Substitutions in a nanobody against a fungal DRBM domain

A glutamate on a target helix stood out at this site, accepting hydrogen bonds from three consecutive backbone positions of the nanobody's CDR2 loop. The target was a DRBM domain-containing protein from Agaricomycetes. Every structure here, and every gain, loss or tie in binding, was a computational estimate rather than a measurement.

Target sequence: MANEGTVLLNNWLQARNRVTSLSWEESTTGPRHSPQWTSVCKIDGQDYGRGTGAQKHLARDIAAKAALERLIQESE

Starting nanobody: QVQLQESGGGLVQAGGSLRLSCAASGRTLGKFTMGWFRQAPGKEREFVATVFARLSVAVYADFVKGRFTLSRDNAKNMVYLQMNSLKPEDTAVYYCGAFYLGVDLISYEDVKYWGQGTQVTVSS

Here is the predicted structure of the unmutated complex.
């Protein structure tokens, strides 16, 4: 499912009235014919998850899933 | 302390399939996020797939393009990588890794426990 991680993360945050805690930082690296996106998912300004991919939404999906994993761990 | 052992590698023709297994001992895997990485000769170890402990979803590297499926069986303390539509560029040693909680889950530098690896060779 495309964008599964960002949907799951948004839903989790909405249920807890924390949607405004979410922000993103993106960059690209690597050769110009094959750029690599890096997305960092931040919660209250802190790095919670990082992902990479050939497209921004793919990097965000990984970053969102990693961030959500940490958020769930912290709520335990 | 966790000990990981991969199995299921081998020689296969392009287009073929292999199922890799990662068996854990020492501690149960249920609280660990688990990943597969690979290393081809002359290249850095690279992320293939990771399955999260709590979220129970997986993420895959771009090159996978729907060909691989990662799963876990916590009752058997096992993680699996089903690899279909294999290509010669998939040739590598495949490593299972376990992550400590709260780390960057796609970086091989954050892996806490590694298996010894299993060779996958895909002929054209």
């Amino acid at each position: 499912m495309a964008n599964e991680g960002t949907v799951l993360l948004n839903n989790w945050l909405q249920a807890r009235n924390r949607v405004t805690s979410l922000s993103w930082e993106e960059s690209t690296t690597g050769p110009r014919h094959s750029p690599q996106w890096t997305s960092v998912c931040k919660i209250d300004g802190q790095d919670y998850g990082r992902g990479t991919g050939a497209q921004k939404h793919l990097a965000r999906d990984i970053a969102a899933k990693a961030a959500l994993e940490r958020l769930i761990q912290e709520s335990e | 302390q966790v000990q990981l052992q991969e199995s299921g590698g081998g020689l296969v023709q392009a287009g073929g399939s292999l199922r890799l297994s990662c068996a854990a001992s020492g501690r149960t895997l249920g609280k660990f996020t688990m990943g597969w990485f690979r290393q081809a000769p002359g290249k850095e170890r690279e992320f293939v797939a990771t399955v999260f402990a709590r979220l129970s979803v997986a993420v895959y590297a771009d090159f996978v393009k729907g060909r691989f499926t990662l799963s876990r069986d916590n009752a058997k303390n096992m993680v699996y990588l089903q690899m279909n539509s294999l290509k010669p560029e998939d040739t590598a040693v495949y490593y299972c890794g376990a992550f400590y909680l709260g780390v960057d889950l796609i970086s091989y530098e954050d892996v806490k426990y590694w298996g010894q690896g299993t060779q996958v060779t895909v002929s054209s």

Residues are numbered sequentially along each chain, not by an antibody scheme. The glutamate was Glu69, held by the binder's Ala53, Arg54 and Leu55. CDR3 reached the target's helical Ile62 and Gln73, and Arg50 on a neighbouring strand. Each candidate was built on the incumbent, the best design so far, and compared with it.

After G102L, the binder likely bound as before. This CDR3 glycine had no steady contact. Leucine rested against the target's Glu69, but the binder's Leu101 left Gln73, apparently an even trade. Glycine stayed.

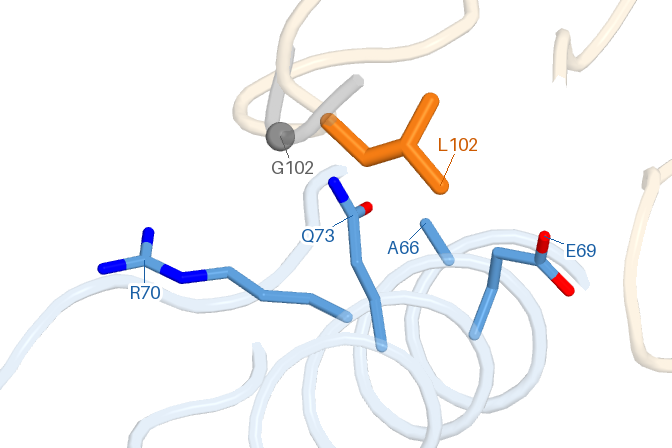
G102L near the target's Ala66, Glu69, Arg70 and Gln73, with the old side chain gray, the new one orange and target residues blue. Throughout, dashed lines are the polar contacts of just the one model drawn; the discussion ignores those that don't recur across predictions.

One would expect V57I/V103A to bind more tightly than the incumbent. In CDR2, Ile57 kept valine's contact with the target's Lys65 but not Glu4. In CDR3, Ala103 grazed the target's Arg50 and Ala66, where valine had no steady partner. The binder's Tyr100 gained a hydrogen bond to Arg50 and Leu105 reached Ile62, although Leu101 left Gln73. The smaller alanine may have let CDR3 settle closer, but neither substitution was tested alone. This became the incumbent.

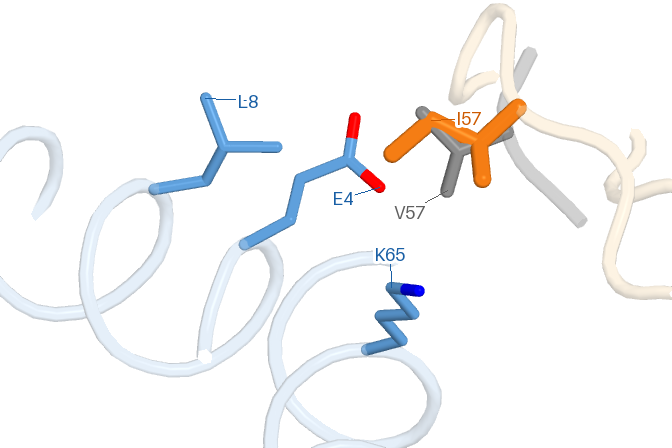
V57I beside the target's Glu4, Leu8 and Lys65.

Between K31N/D104Q and the incumbent, the predicted advantage lay heavily with the incumbent. In CDR1, Asn31 lost lysine's backbone hydrogen bond to the target's Gln73. Asp104 had lain along the target's Arg50, Gly51 and Thr52, hydrogen-bonding to Thr52; the longer glutamine engaged only Arg50. The binder's Tyr100 and Gly102 also lost their bonds to Arg50, suggesting a loosened hold on the strand.

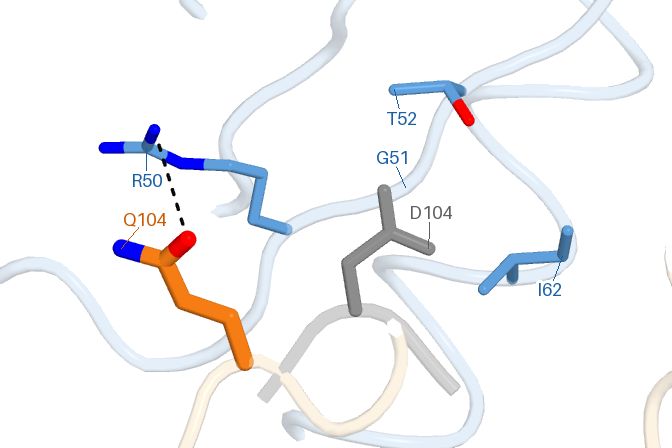
D104Q with the target's Arg50, Gly51, Thr52 and Ile62.

A103M/D110W was predicted to make a much poorer binder. Met103 touched the target as lightly as alanine had. Asp110 in CDR3 had formed a salt bridge with the target's Arg50, which the uncharged tryptophan merely brushed. Bonds from the binder's Tyr100 to Arg50 and Asp104 to the Thr52 backbone also vanished, so added bulk may have disturbed this polar patch.

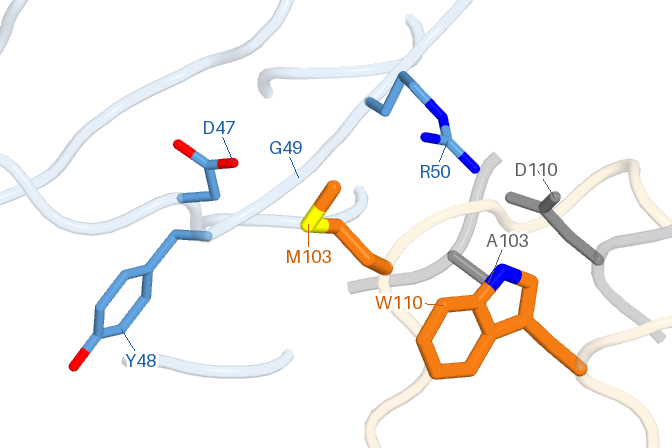
A103M/D110W near the target's Asp47, Tyr48, Gly49 and Arg50.

As for A53S, modelled binding ended up about the same. Serine kept alanine's backbone hydrogen bond to the target's Glu69, and its hydroxyl found no target partner. Alanine was retained.

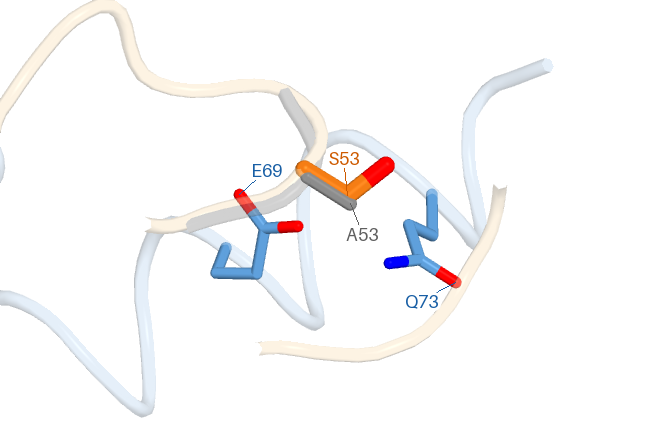
A53S beside the target's Glu69 and Gln73.

After A53G, the binder likely bound far more loosely. The backbone bond to the target's Glu69 survived, and the binder's Arg54 even gained a salt bridge there, but Lys31 lost its bond to Gln73 and Tyr100 its bond to Arg50. Since serine was tolerated, glycine's extra backbone freedom was a plausible cause.

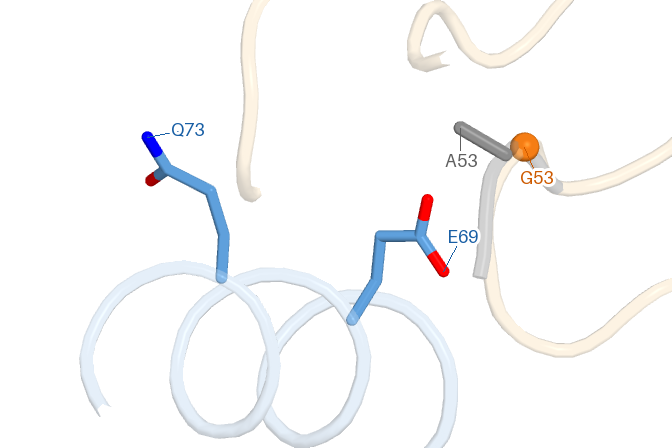
A53G beside the target's Glu69 and Gln73.

One would expect F52W/L55P/V59F, all in CDR2, to bind much more weakly. Trp52 extended phenylalanine's contacts to the target's Leu68 and Ile72, and Phe59 reached Met1, Glu4 and Lys65, where valine had only skimmed the surface. However, Pro55 kept only Ile72 from leucine's patch of Lys65, Leu68 and Ile72. Proline has no backbone NH to offer Glu69, and the neighbouring Arg54 lost its backbone bond too. The larger rings apparently could not compensate.

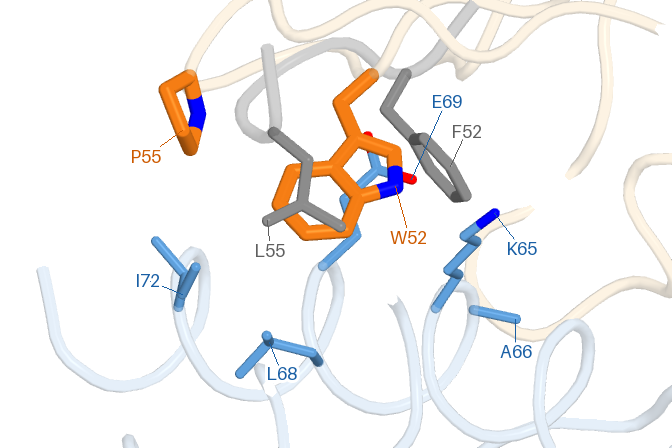
F52W and L55P against the target's Lys65, Ala66, Leu68, Glu69 and Ile72.

K31A/Y100F against the incumbent was a computed tie, and neither substitution was kept. Ala31 preserved the backbone bond to the target's Gln73, which needed no lysine side chain. Phe100, lacking a hydroxyl, lost the bond to Arg50, while the binder's Leu101 regained Gln73. The tyrosine's bond therefore seemed dispensable.

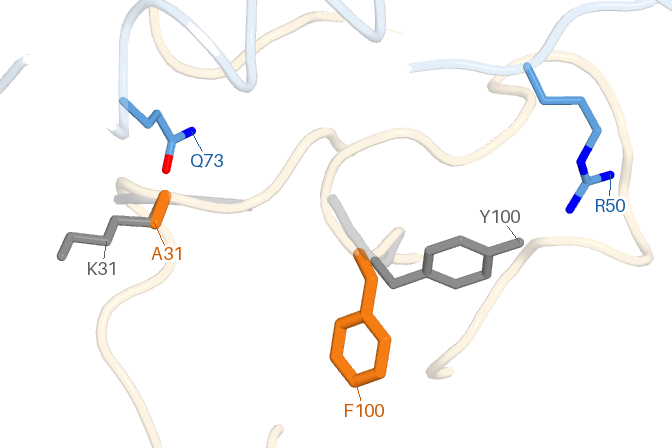
K31A/Y100F with the target's Arg50 and Gln73.

G30R/Y100E/D104N was predicted to make a better binder. Arg30 in CDR1, like glycine, had no steady contact, and Glu100 gave up tyrosine's bond to the target's Arg50. Asn104, similar in length to aspartate, stayed against Arg50 and Gly51 and kept a hydrogen bond to Thr52, though not to its backbone. The binder's Leu101 gained Gln73 and Ile106 gained Ile62. This extra packing may have helped, but no single substitution could be credited. All three were carried forward.

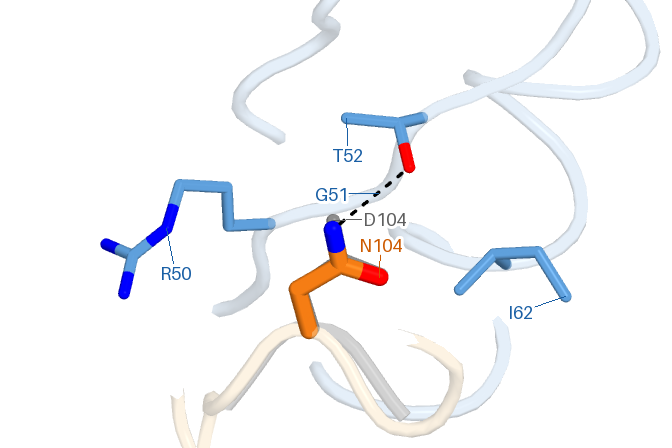
D104N with the target's Arg50, Gly51, Thr52 and Ile62.

As for R54Y/L55I, modelled binding ended up far worse. Tyr54 kept arginine's packing and backbone bond but lost the salt bridge to the target's Glu76. Ile55 lost both Ile72 and the backbone bond to Glu69, perhaps because branching beside the backbone suited this turn poorly. The salt bridge from the binder's Asp110 to Arg50 also went.

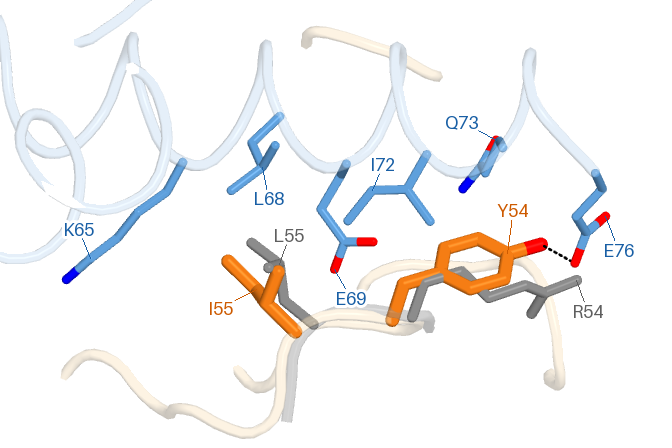
R54Y/L55I along the target's Lys65, Leu68, Glu69, Ile72, Gln73 and Glu76.

After L55R/N104Q/I106M, the binder likely bound far more loosely. It could not be placed reliably on the target, so the new contacts were unknown. The substitutions put a charge where leucine had met the target's Leu68 and Ile72, lengthened the side chain beside Thr52, and replaced an isoleucine resting on Ile62. Any of these could have contributed.

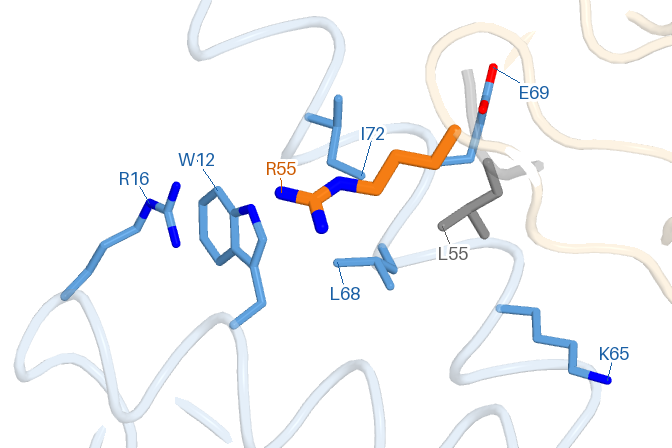
L55R near the target's Trp12, Arg16, Lys65, Leu68, Glu69 and Ile72.

One would expect L101A/N104D/L105P to bind just as tightly as the incumbent. Ala101 kept the target's Arg70 but traded Gln73 for Glu69. Asp104 restored the bond to the Thr52 backbone, and Pro105 sat on Ile62 as leucine had. Elsewhere the binder's Arg54 bonded to Gln73, while Lys31 lost its bond there. Gains and losses seemed to cancel, and the incumbent stayed.

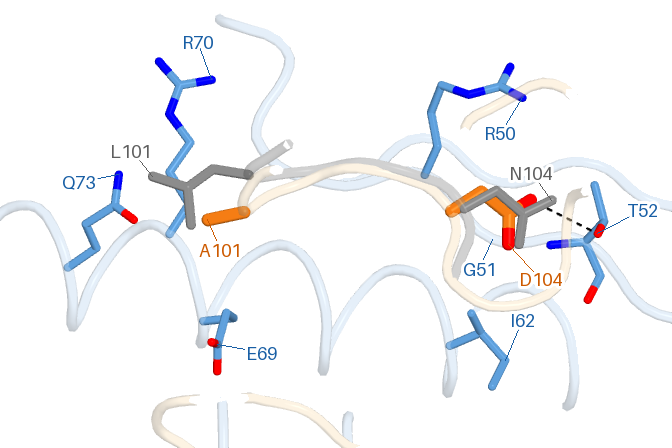
N104D and L101A with the target's Arg50, Gly51, Thr52, Glu69, Arg70 and Gln73.

Between L105P alone and the incumbent, the predicted advantage went to the candidate, which took over. Proline again matched leucine's contact with the target's Ile62. The binder's Phe52 gained Ala66 and Val59 gained Ile62, while Leu55 left Ile72 and Asp110 lost its salt bridge. Proline's ring may have steadied CDR3 at a position that made no backbone bond to the target. The accompanying substitutions in the previous candidate had presumably masked this benefit.

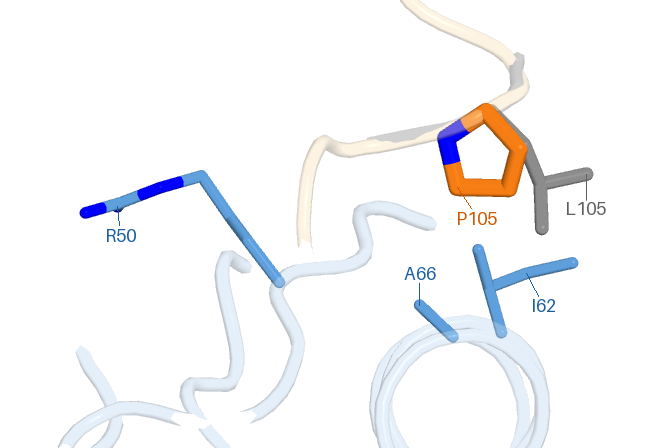
L105P near the target's Arg50, Ile62 and Ala66.

R54K/L55P/N104K was predicted to make a much poorer binder, with no dependable binding geometry to inspect. Lys54 conserved the charge, but Pro55 could not donate leucine's backbone bond to the target's Glu69. Lys104 put a long, positive side chain where asparagine had lain against the positive Arg50. Either was a plausible liability.

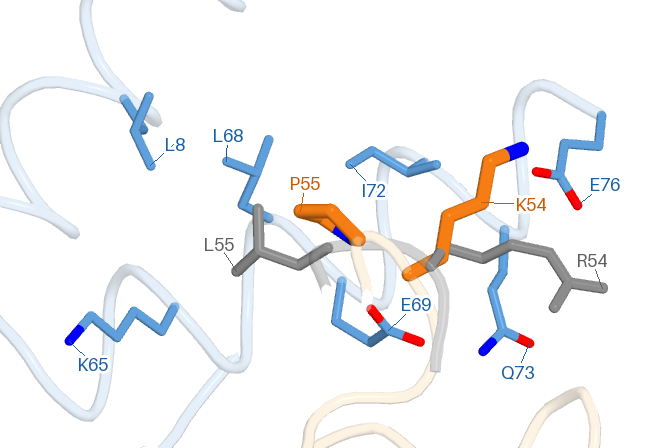
R54K and L55P, laid onto the earlier design's pose, near the target's Lys65, Leu68, Glu69, Ile72 and Glu76.

As for A53W, modelled binding ended up about the same, and alanine stayed. Tryptophan kept the backbone bond to the target's Glu69 and added no contact. With alanine, serine and tryptophan all tolerated, having a side chain seemed to matter more than its size.

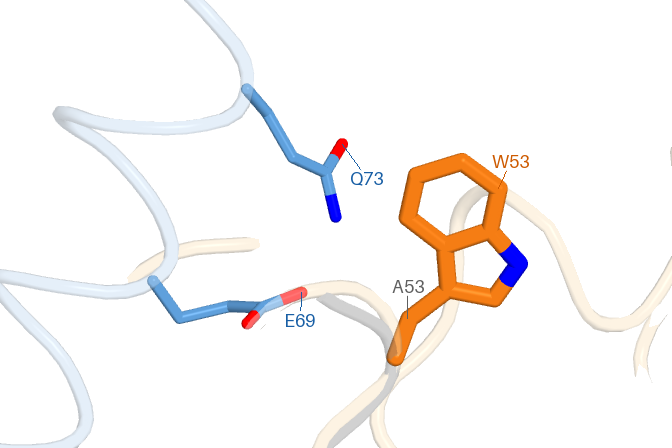
A53W beside the target's Glu69 and Gln73.

After R54G, the binder likely bound as before, so arginine remained. Glycine gave up packing against the target's Glu69, Ile72, Gln73 and Glu76, along with the Glu76 salt bridge, yet kept the backbone bond to Glu69. The binder's Leu55 regained Ile72, and Ile57 left Glu4. Arginine's side chain thus seemed expendable, which cast suspicion on position 55 in the earlier R54Y/L55I loss.

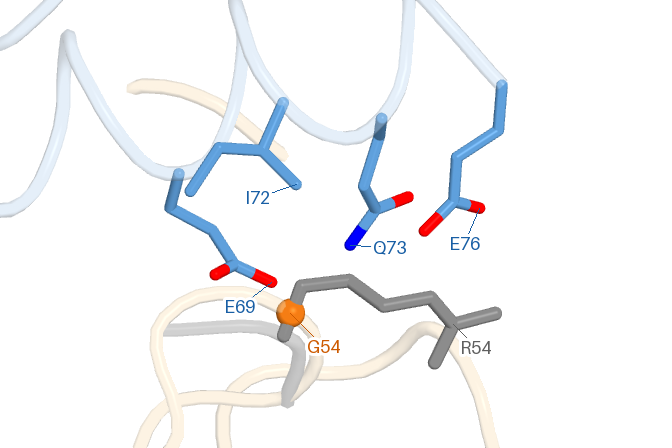
R54G with the target's Glu69, Ile72, Gln73 and Glu76.

The best design overall carried G30R/V57I/Y100E/V103A/D104N/L105P. It had a confidently modelled interface and was predicted to bind far better than the starting nanobody.

Final nanobody: QVQLQESGGGLVQAGGSLRLSCAASGRTLRKFTMGWFRQAPGKEREFVATVFARLSIAVYADFVKGRFTLSRDNAKNMVYLQMNSLKPEDTAVYYCGAFELGANPISYEDVKYWGQGTQVTVSS

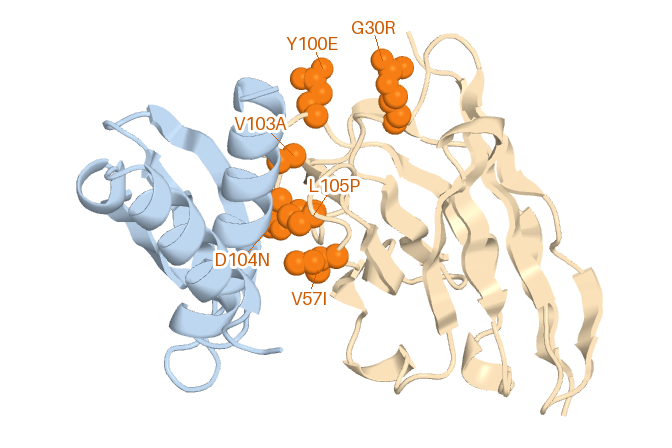
The final complex, with the target pale blue, the binder pale orange and side chains that differ from the start as orange spheres.

The predictions favored a binder that kept backbone hydrogen bonds from positions 53 to 55 to the target's Glu69. Position 53 accepted varied side chains but not glycine, whereas 54 could do without its arginine. Leucine was favored at 55, against the target's Lys65 and Leu68. Every candidate replacing it fared much worse, though each carried other substitutions too. Hydrophobic Phe52 and Ile57 completed this part of the binder.

In CDR3, the predictions favored a short polar residue at 104, asparagine or aspartate, bonding to the target's Thr52, with Gly102 pairing backbone to backbone with Arg50. They also favored nonpolar cover for the target's Ile62 from Val59, Pro105 and Ile106, the proline being the only gain traced to a single substitution. The choices to avoid, on these estimates, were glycine at 53, proline at 55, long side chains at 104, and added bulk at 103 and 110 together.